# Design review: a minibinder against flavin reductase

The target is a flavin reductase from Streptomyces.

Target sequence: MTSTFHPSASGPASTSRTTGTGYDPQAYRDGLSSMVTSVCVVTTEVDGKQYGFTANSVTSVSMDPPLISVCLADTADVHPAFSEAESVAVNVLAADQGPVAMAFASPGVDRFAAAHFSPGKLGAPLLDSATVSLEGIVHQRLTAGDHTIILIEVAGVLVGGGEPLTYQGRRFHTLNPLEPSTPRPAGKNPS

Starting binder: PSEEMDEEFEELLEQYMKLFRQFFPDDEEYQEVKESFKEKYEKNPEEVKDMFEFFINLFKNKRQ

The two are predicted to dock like this:
Amino acid sequence: MTSTFHPSASGPASTSRTTGTGYDPQAYRDGLSSMVTSVCVVTTEVDGKQYGFTANSVTSVSMDPPLISVCLADTADVHPAFSEAESVAVNVLAADQGPVAMAFASPGVDRFAAAHFSPGKLGAPLLDSATVSLEGIVHQRLTAGDHTIILIEVAGVLVGGGEPLTYQGRRFHTLNPLEPSTPRPAGKNPS
Amino acid sequence: PSEEMDEEFEELLEQYMKLFRQFFPDDEEYQEVKESFKEKYEKNPEEVKDMFEFFINLFKNKRQ
Repeated sequence: MTSTFHPSASGPASTSRTTGTGYDPQAYRDGLSSMVTSVCVVTTEVDGKQYGFTANSVTSVSMDPPLISVCLADTADVHPAFSEAESVAVNVLAADQGPVAMAFASPGVDRFAAAHFSPGKLGAPLLDSATVSLEGIVHQRLTAGDHTIILIEVAGVLVGGGEPLTYQGRRFHTLNPLEPSTPRPAGKNPS
Repeated sequence: PSEEMDEEFEELLEQYMKLFRQFFPDDEEYQEVKESFKEKYEKNPEEVKDMFEFFINLFKNKRQ
């Protein structure tokens, strides 16, 4: 058995970096916090047992086939279960489901006692009253640094409605439609 | 000892666990979760602090 060596983290020096490690970790984290994300709970069932985790890294990937992605830390307690999972649901939380997000982010909690779940057609637990639940089959798993990207081919969509739990700038927000903007009259040249 | 880093963590942990207990009042679960976060903090302090701040901010009463 050949050992796997990971030279990328200790590989050739990169060009021009801020300090020490070649980038500024705090600036990176602050920059990522500017992005708007939906708070989700990702769920599965493996060998009759339910697993789940809170995520805000869900992204649409493809329309044909219909793919979404989620990212799971390689050190997460649930990572072995999600490595074996065949079906997965992504449950976009409604604005009043903050305690559910807390349960699925806290180690040692009986997570599936924190809310009502119903099995989807593929067997994944669907969160009752979620804004939307996307159930699908794992299409691919990709190692990416310290995370695994799980690509899910969506096979079912259950719309519950309600305003999503939205996070940006390390704060939670109410969403309002943009009002139509009117171009500024300053475009008229004064003579 | 590095008291400033431990003090910030302890303050965030106490705030988080106070909120946690409001929603999950079981005493055995409370202690297990609290100890588990101390172990996770040793491995990845910034990730744990970010998660605490996330939920502390979530449950602040605001937006008048």

Every structure and effect on binding described here comes from computation, not experiment.

## Round 1: F54L, L58K

Predicted binding by the F54L/L58K variant trails far behind the starting design, which remains the baseline. In the baseline's helix 3, Phe54 rests against target Val39, Tyr167 and Phe172, and Leu58 against target Gly98 and Phe172. The variant cannot be placed reliably. Losing a ring and adding a charge may both disrupt this nonpolar patch.

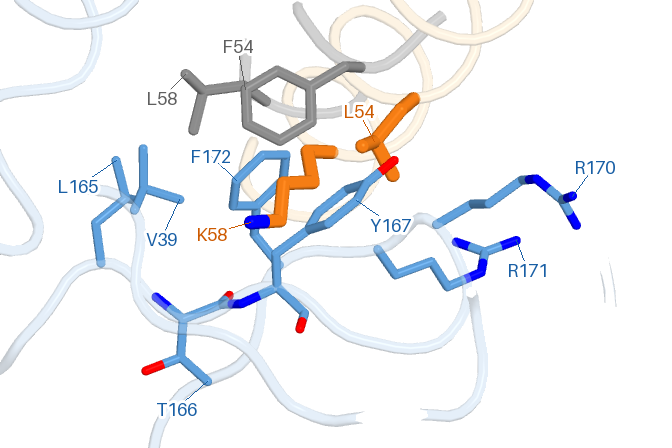
F54L and L58K overlaid on the baseline pose near target Val39, Tyr167 and Phe172, with old side chains gray, new ones orange and target residues blue. The close-ups each come from a single predicted structure, whose polar contacts are dashed; the text goes by what most predictions agree on, which may be fewer bonds.

## Round 2: F24V, F37E, R63V

The verdict on F24V, F37E and R63V is greatly reduced predicted binding. Binder Phe24 covers target Met102, Ala103 and Ala114, while binder Phe37 covers target Ser106 and Pro107. Their replacements only graze the target, and the binder shifts. Position 63 makes no lasting contact either way, so the lost rings are the likelier cause.

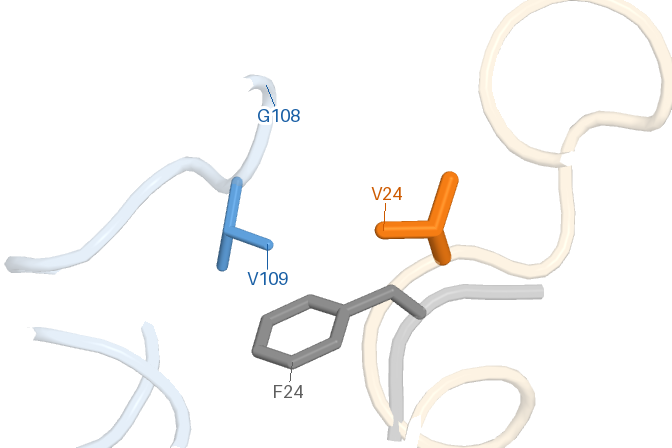
F24V near target Gly108 and Val109, with the old binder overlaid on the new pose.

## Round 3: F24T, F55L, R63K

Given F24T, F55L and R63K, modelled binding drops sharply. No dependable pose emerges, so the new contacts are unknown. The binder gives up Phe24 and Phe55, the latter seated on target Ala101, Met102 and Ala105, and smaller side chains plausibly cover that helix too poorly.

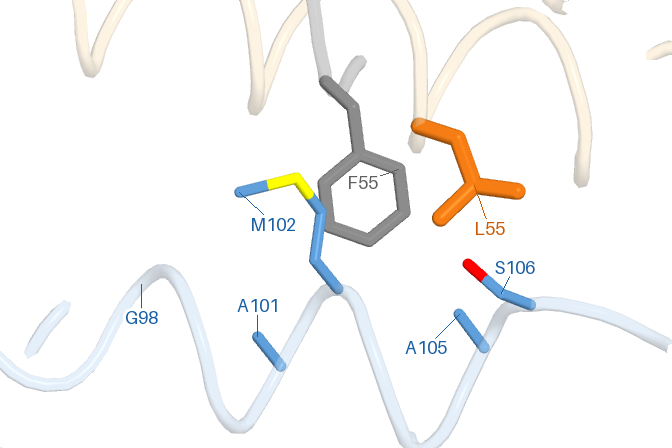
F55L beside target Ala101, Met102 and Ala105.

## Round 4: K40A, F59M

Against the baseline, the K40A/F59M variant loses on predicted affinity. Binder Ala40 lacks the lysine's contact with target Pro107, and binder Met59 keeps target Gly98 and Pro99 but loses Met102. The binder shifts and picks up contacts with target Phe5 and Phe172, which apparently do not compensate.

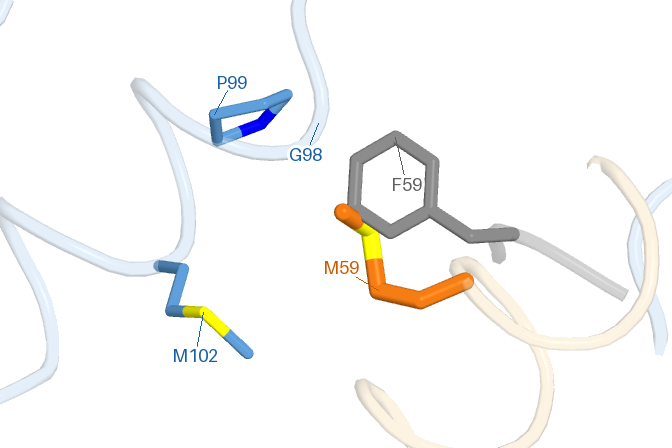
F59M beside target Gly98, Pro99 and Met102.

## Round 5: F24M, F55V, F59W

Together, F24M, F55V and F59W are predicted to destabilize the complex. Binder Met24 merely brushes target Pro107, while Val55 and Trp59 retain only target Met102. As the pose moves, binder Tyr16 trades its hydrogen bond to target Ser106 for one to the Ala105 backbone. Thinner packing along the target helix may explain the loss.

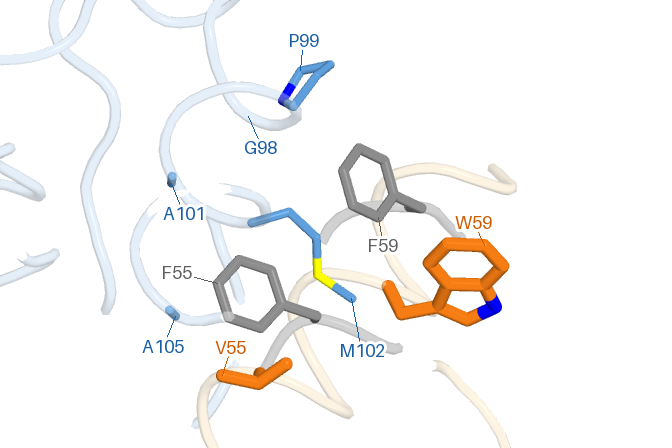
F55V and F59W near target Pro99, Met102 and Ala105.

## Round 6: E29R, F59W

Computed binding by the E29R/F59W variant falls short of the baseline. Binder Arg29 still meets target Val109 but lacks the glutamate's hydrogen bond to the Asp110 backbone. Binder Trp59 keeps the phenylalanine's partners, though binder Phe20 loses target Met102. Either mutation could be responsible.

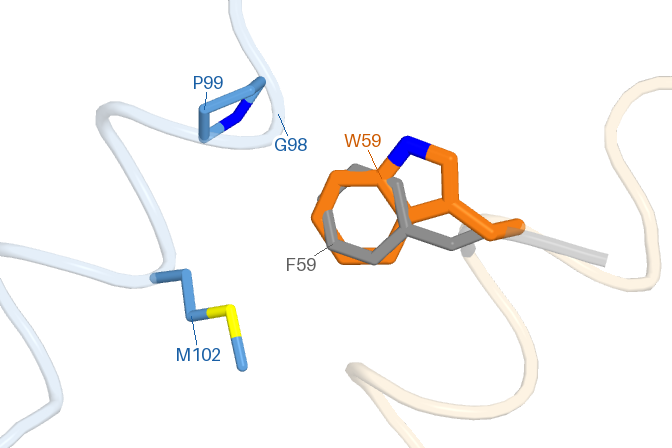
F59W beside target Gly98, Pro99 and Met102.

## Round 7: F23L, V33G, F55M

The predicted verdict on F23L, V33G and F55M is reduced binding. Binder Leu23 adds target Met102 to its Pro99 contact, but binder Met55 loses target Ala105, and binder Phe20 and Phe24 exchange some partners. Gly33 retains little of the valine's light contact and may also loosen binder helix 2. The starting design is still the baseline.

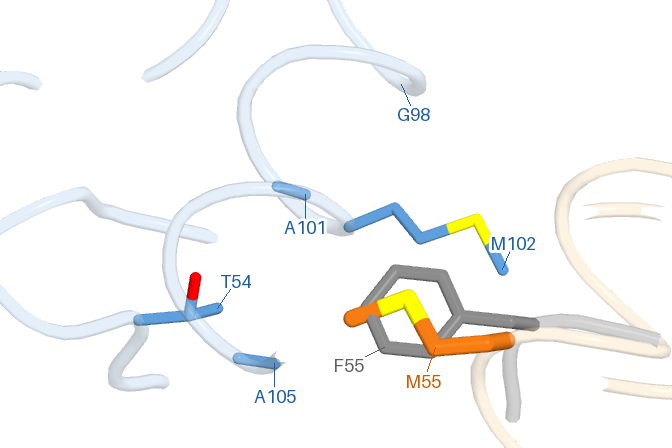
F55M beside target Ala101, Met102 and Ala105.

## Round 8: M51T, N61Q

The M51T/N61Q variant wins on predicted affinity and becomes the baseline. Where binder Asn61 has no stable partner, the longer Gln61 lies against target Arg171 and Phe172 and hydrogen-bonds to the Phe172 backbone. Binder Thr51 has less contact with target Ala105 than methionine does, so glutamine's reach is a plausible explanation, although neither mutation is tested alone.

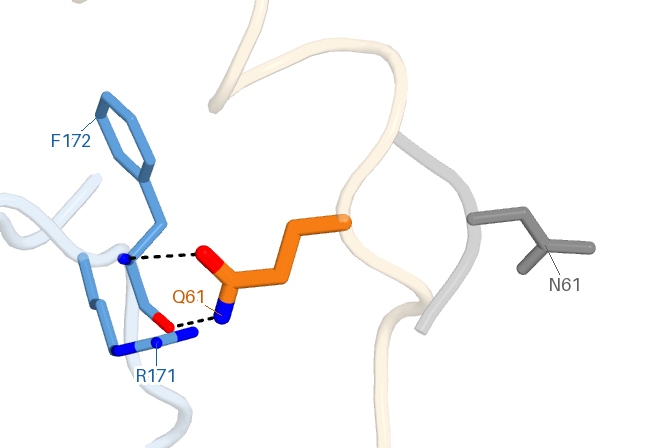
N61Q beside target Arg171 and Phe172, with the old binder overlaid on the new pose.

## Round 9: K18A, F37H, F54M

K18A, F37H and F54M strongly destabilize the modelled complex. Binder His37 keeps target Ser106 but loses Pro107, and binder Met54 keeps target Tyr167 and Phe172 but loses Val39. Position 18 stays out of steady contact. The more polar histidine may suit the proline ring poorly, which would also fit the glutamate in round 2.

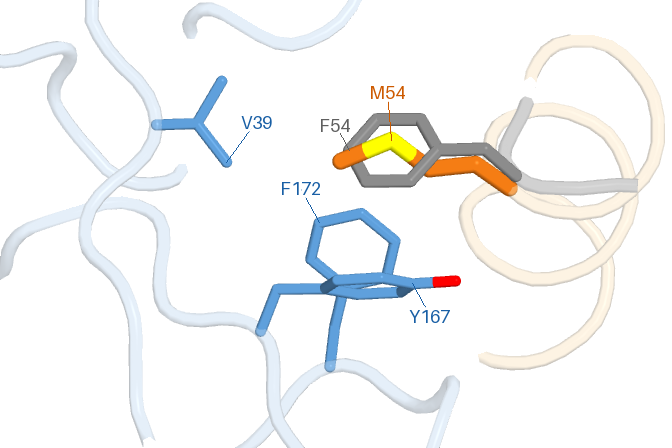
F54M beside target Val39, Tyr167 and Phe172.

## Round 10: E32D, F37L

E32D and F37L leave the predicted stability of the complex about unchanged and are not kept. Binder Asp32 gives up a faint contact with target Gly108, while binder Glu46 gains a salt bridge to target Arg29. Binder Leu37 loses target Ser106 but holds Pro107, the reverse of histidine, suggesting that nonpolar contact with the proline matters more than aromaticity.

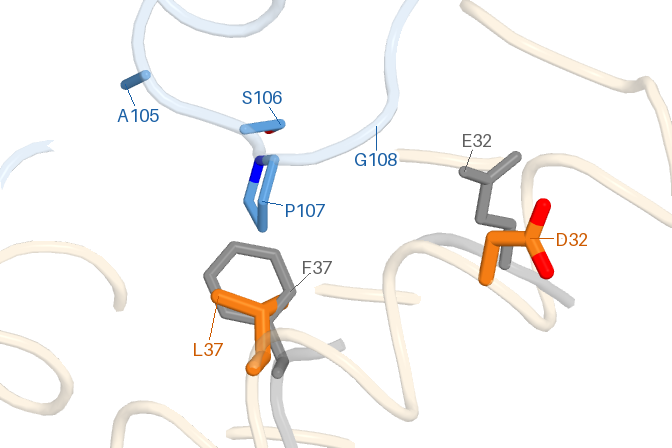
F37L and E32D near target Ser106, Pro107 and Gly108.

## Round 11: L19V, F54M, L58Y

Predicted binding by the L19V/F54M/L58Y variant surpasses the baseline, and all three mutations carry forward. Binder Val19 sits more firmly on target Met102, and binder Tyr58 adds target Pro99 to Gly98 and Phe172. Elsewhere, binder Asn44 hydrogen-bonds to target Thr75, and binder Glu53 forms a salt bridge with target Arg170.

Binder Met54 again loses target Val39. Either these gains outweigh that loss, or F37H is the main liability in round 9.

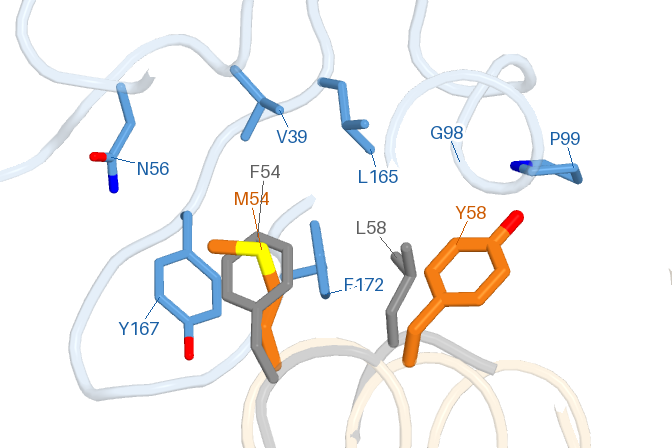
L58Y and F54M near target Val39, Pro99, Tyr167 and Phe172.

## Round 12: E47G, Y58S, F59Y

The verdict on E47G, Y58S and F59Y is improved predicted binding, making this the baseline. Binder Ser58 leaves target Gly98 and Pro99 but hydrogen-bonds to the Phe172 backbone, as binder Gln61 loses that bond. Binder Tyr59, replacing a phenylalanine that no longer holds steady contact, joins Phe55 against target Phe172. The small serine may make room for these rings. Binder Gly47 sheds only a marginal contact with target Thr75.

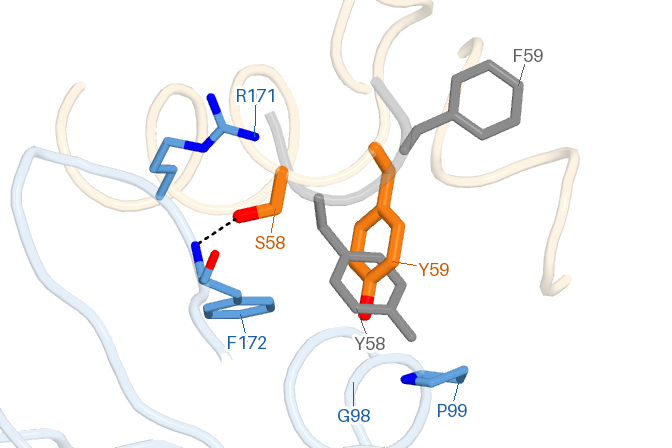
Y58S and F59Y near target Gly98, Pro99, Arg171 and Phe172.

## Round 13: E29L, S36G, E46Q

Given E29L, S36G and E46Q, computed binding stays roughly level, and the baseline stands. Binder Leu29 keeps target Val109 without the hydrogen bond to Asp110, binder Gly36 only skims target Pro107, and binder Gln46 settles against target Arg29. The lost contacts seem either minor or offset by that gain.

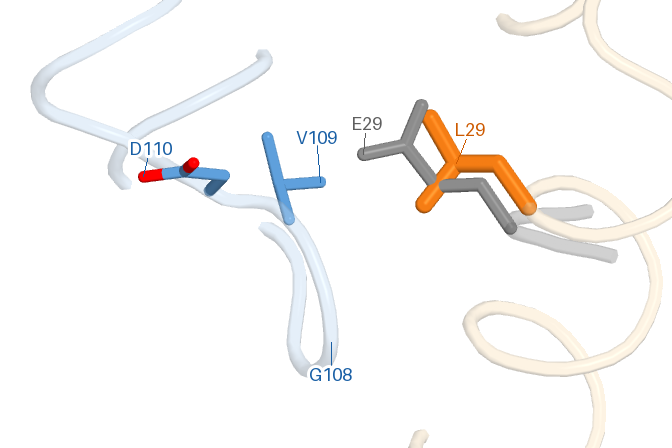
E29L beside target Gly108, Val109 and Asp110.

## Round 14: K40A, K43R, E46L

Against the baseline, the K40A/K43R/E46L variant roughly ties on predicted affinity and is set aside. Binder Ala40, Leu46 and Met54 pick up target Met1, Pro12 and Phe5, respectively. Arg43 stays peripheral, and binder Glu29 loses its packing with target Val109. The target's N-terminal stretch may be too mobile to offer much.

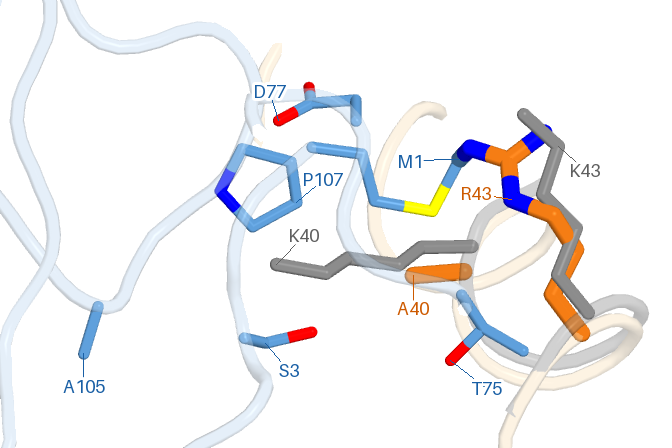
K43R and K40A near target Met1, Thr75, Asp77 and Pro107.

## Round 15: S36G, N44D

S36G and N44D are expected to leave the complex about as stable as before, and neither is kept. Binder Gly36 again loosens contact with target Pro107, and binder Asp44 loses the hydrogen bond to target Thr75. Neither interaction appears essential.

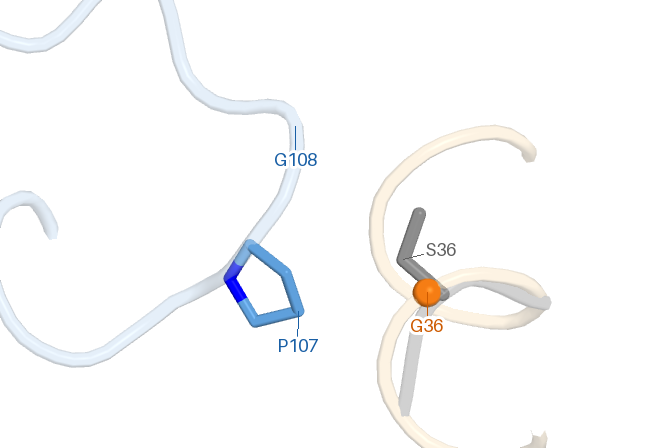
S36G beside target Pro107 and Gly108.

## The resulting design

The best design comes from round 12 and is predicted to bind far better than the start, with a confidently modelled interface. It carries L19V, E47G, M51T, F54M, L58S, F59Y and N61Q.

Final binder: PSEEMDEEFEELLEQYMKVFRQFFPDDEEYQEVKESFKEKYEKNPEGVKDTFEMFINSYKQKRQ

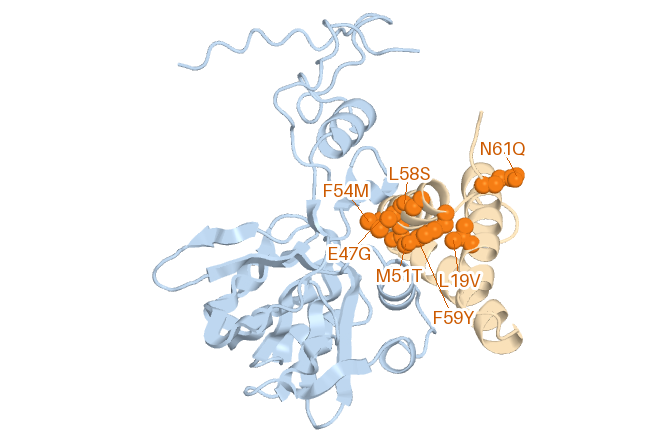
The final complex, with the target pale blue, the binder pale orange and side chains that differ from the start as orange spheres.

## What this target wants

Because every round combines mutations, preferences at single positions are inferences.

Around target Met102, the predictions favor broad hydrophobic cover from binder Tyr16, Val19, Phe20, Phe23, Phe24 and Phe55. Every variant replacing Phe24 or Phe55 fares worse. At target Pro107, they favor a nonpolar binder residue 37: phenylalanine or leucine, rather than glutamate or histidine.

At target Phe172, they favor packing combined with a backbone hydrogen bond, supplied by binder Gln61 or Ser58. The best arrangement surrounds this target residue with binder Met54, Phe55, Ser58 and Tyr59. Leu54 paired with Lys58, and methionine or tryptophan at 59, appear only in binders with weaker predicted binding and are best avoided.

Binder positions 32, 36, 43, 44 and 46 look more forgiving, and reaching the target's N-terminus brings no predicted benefit.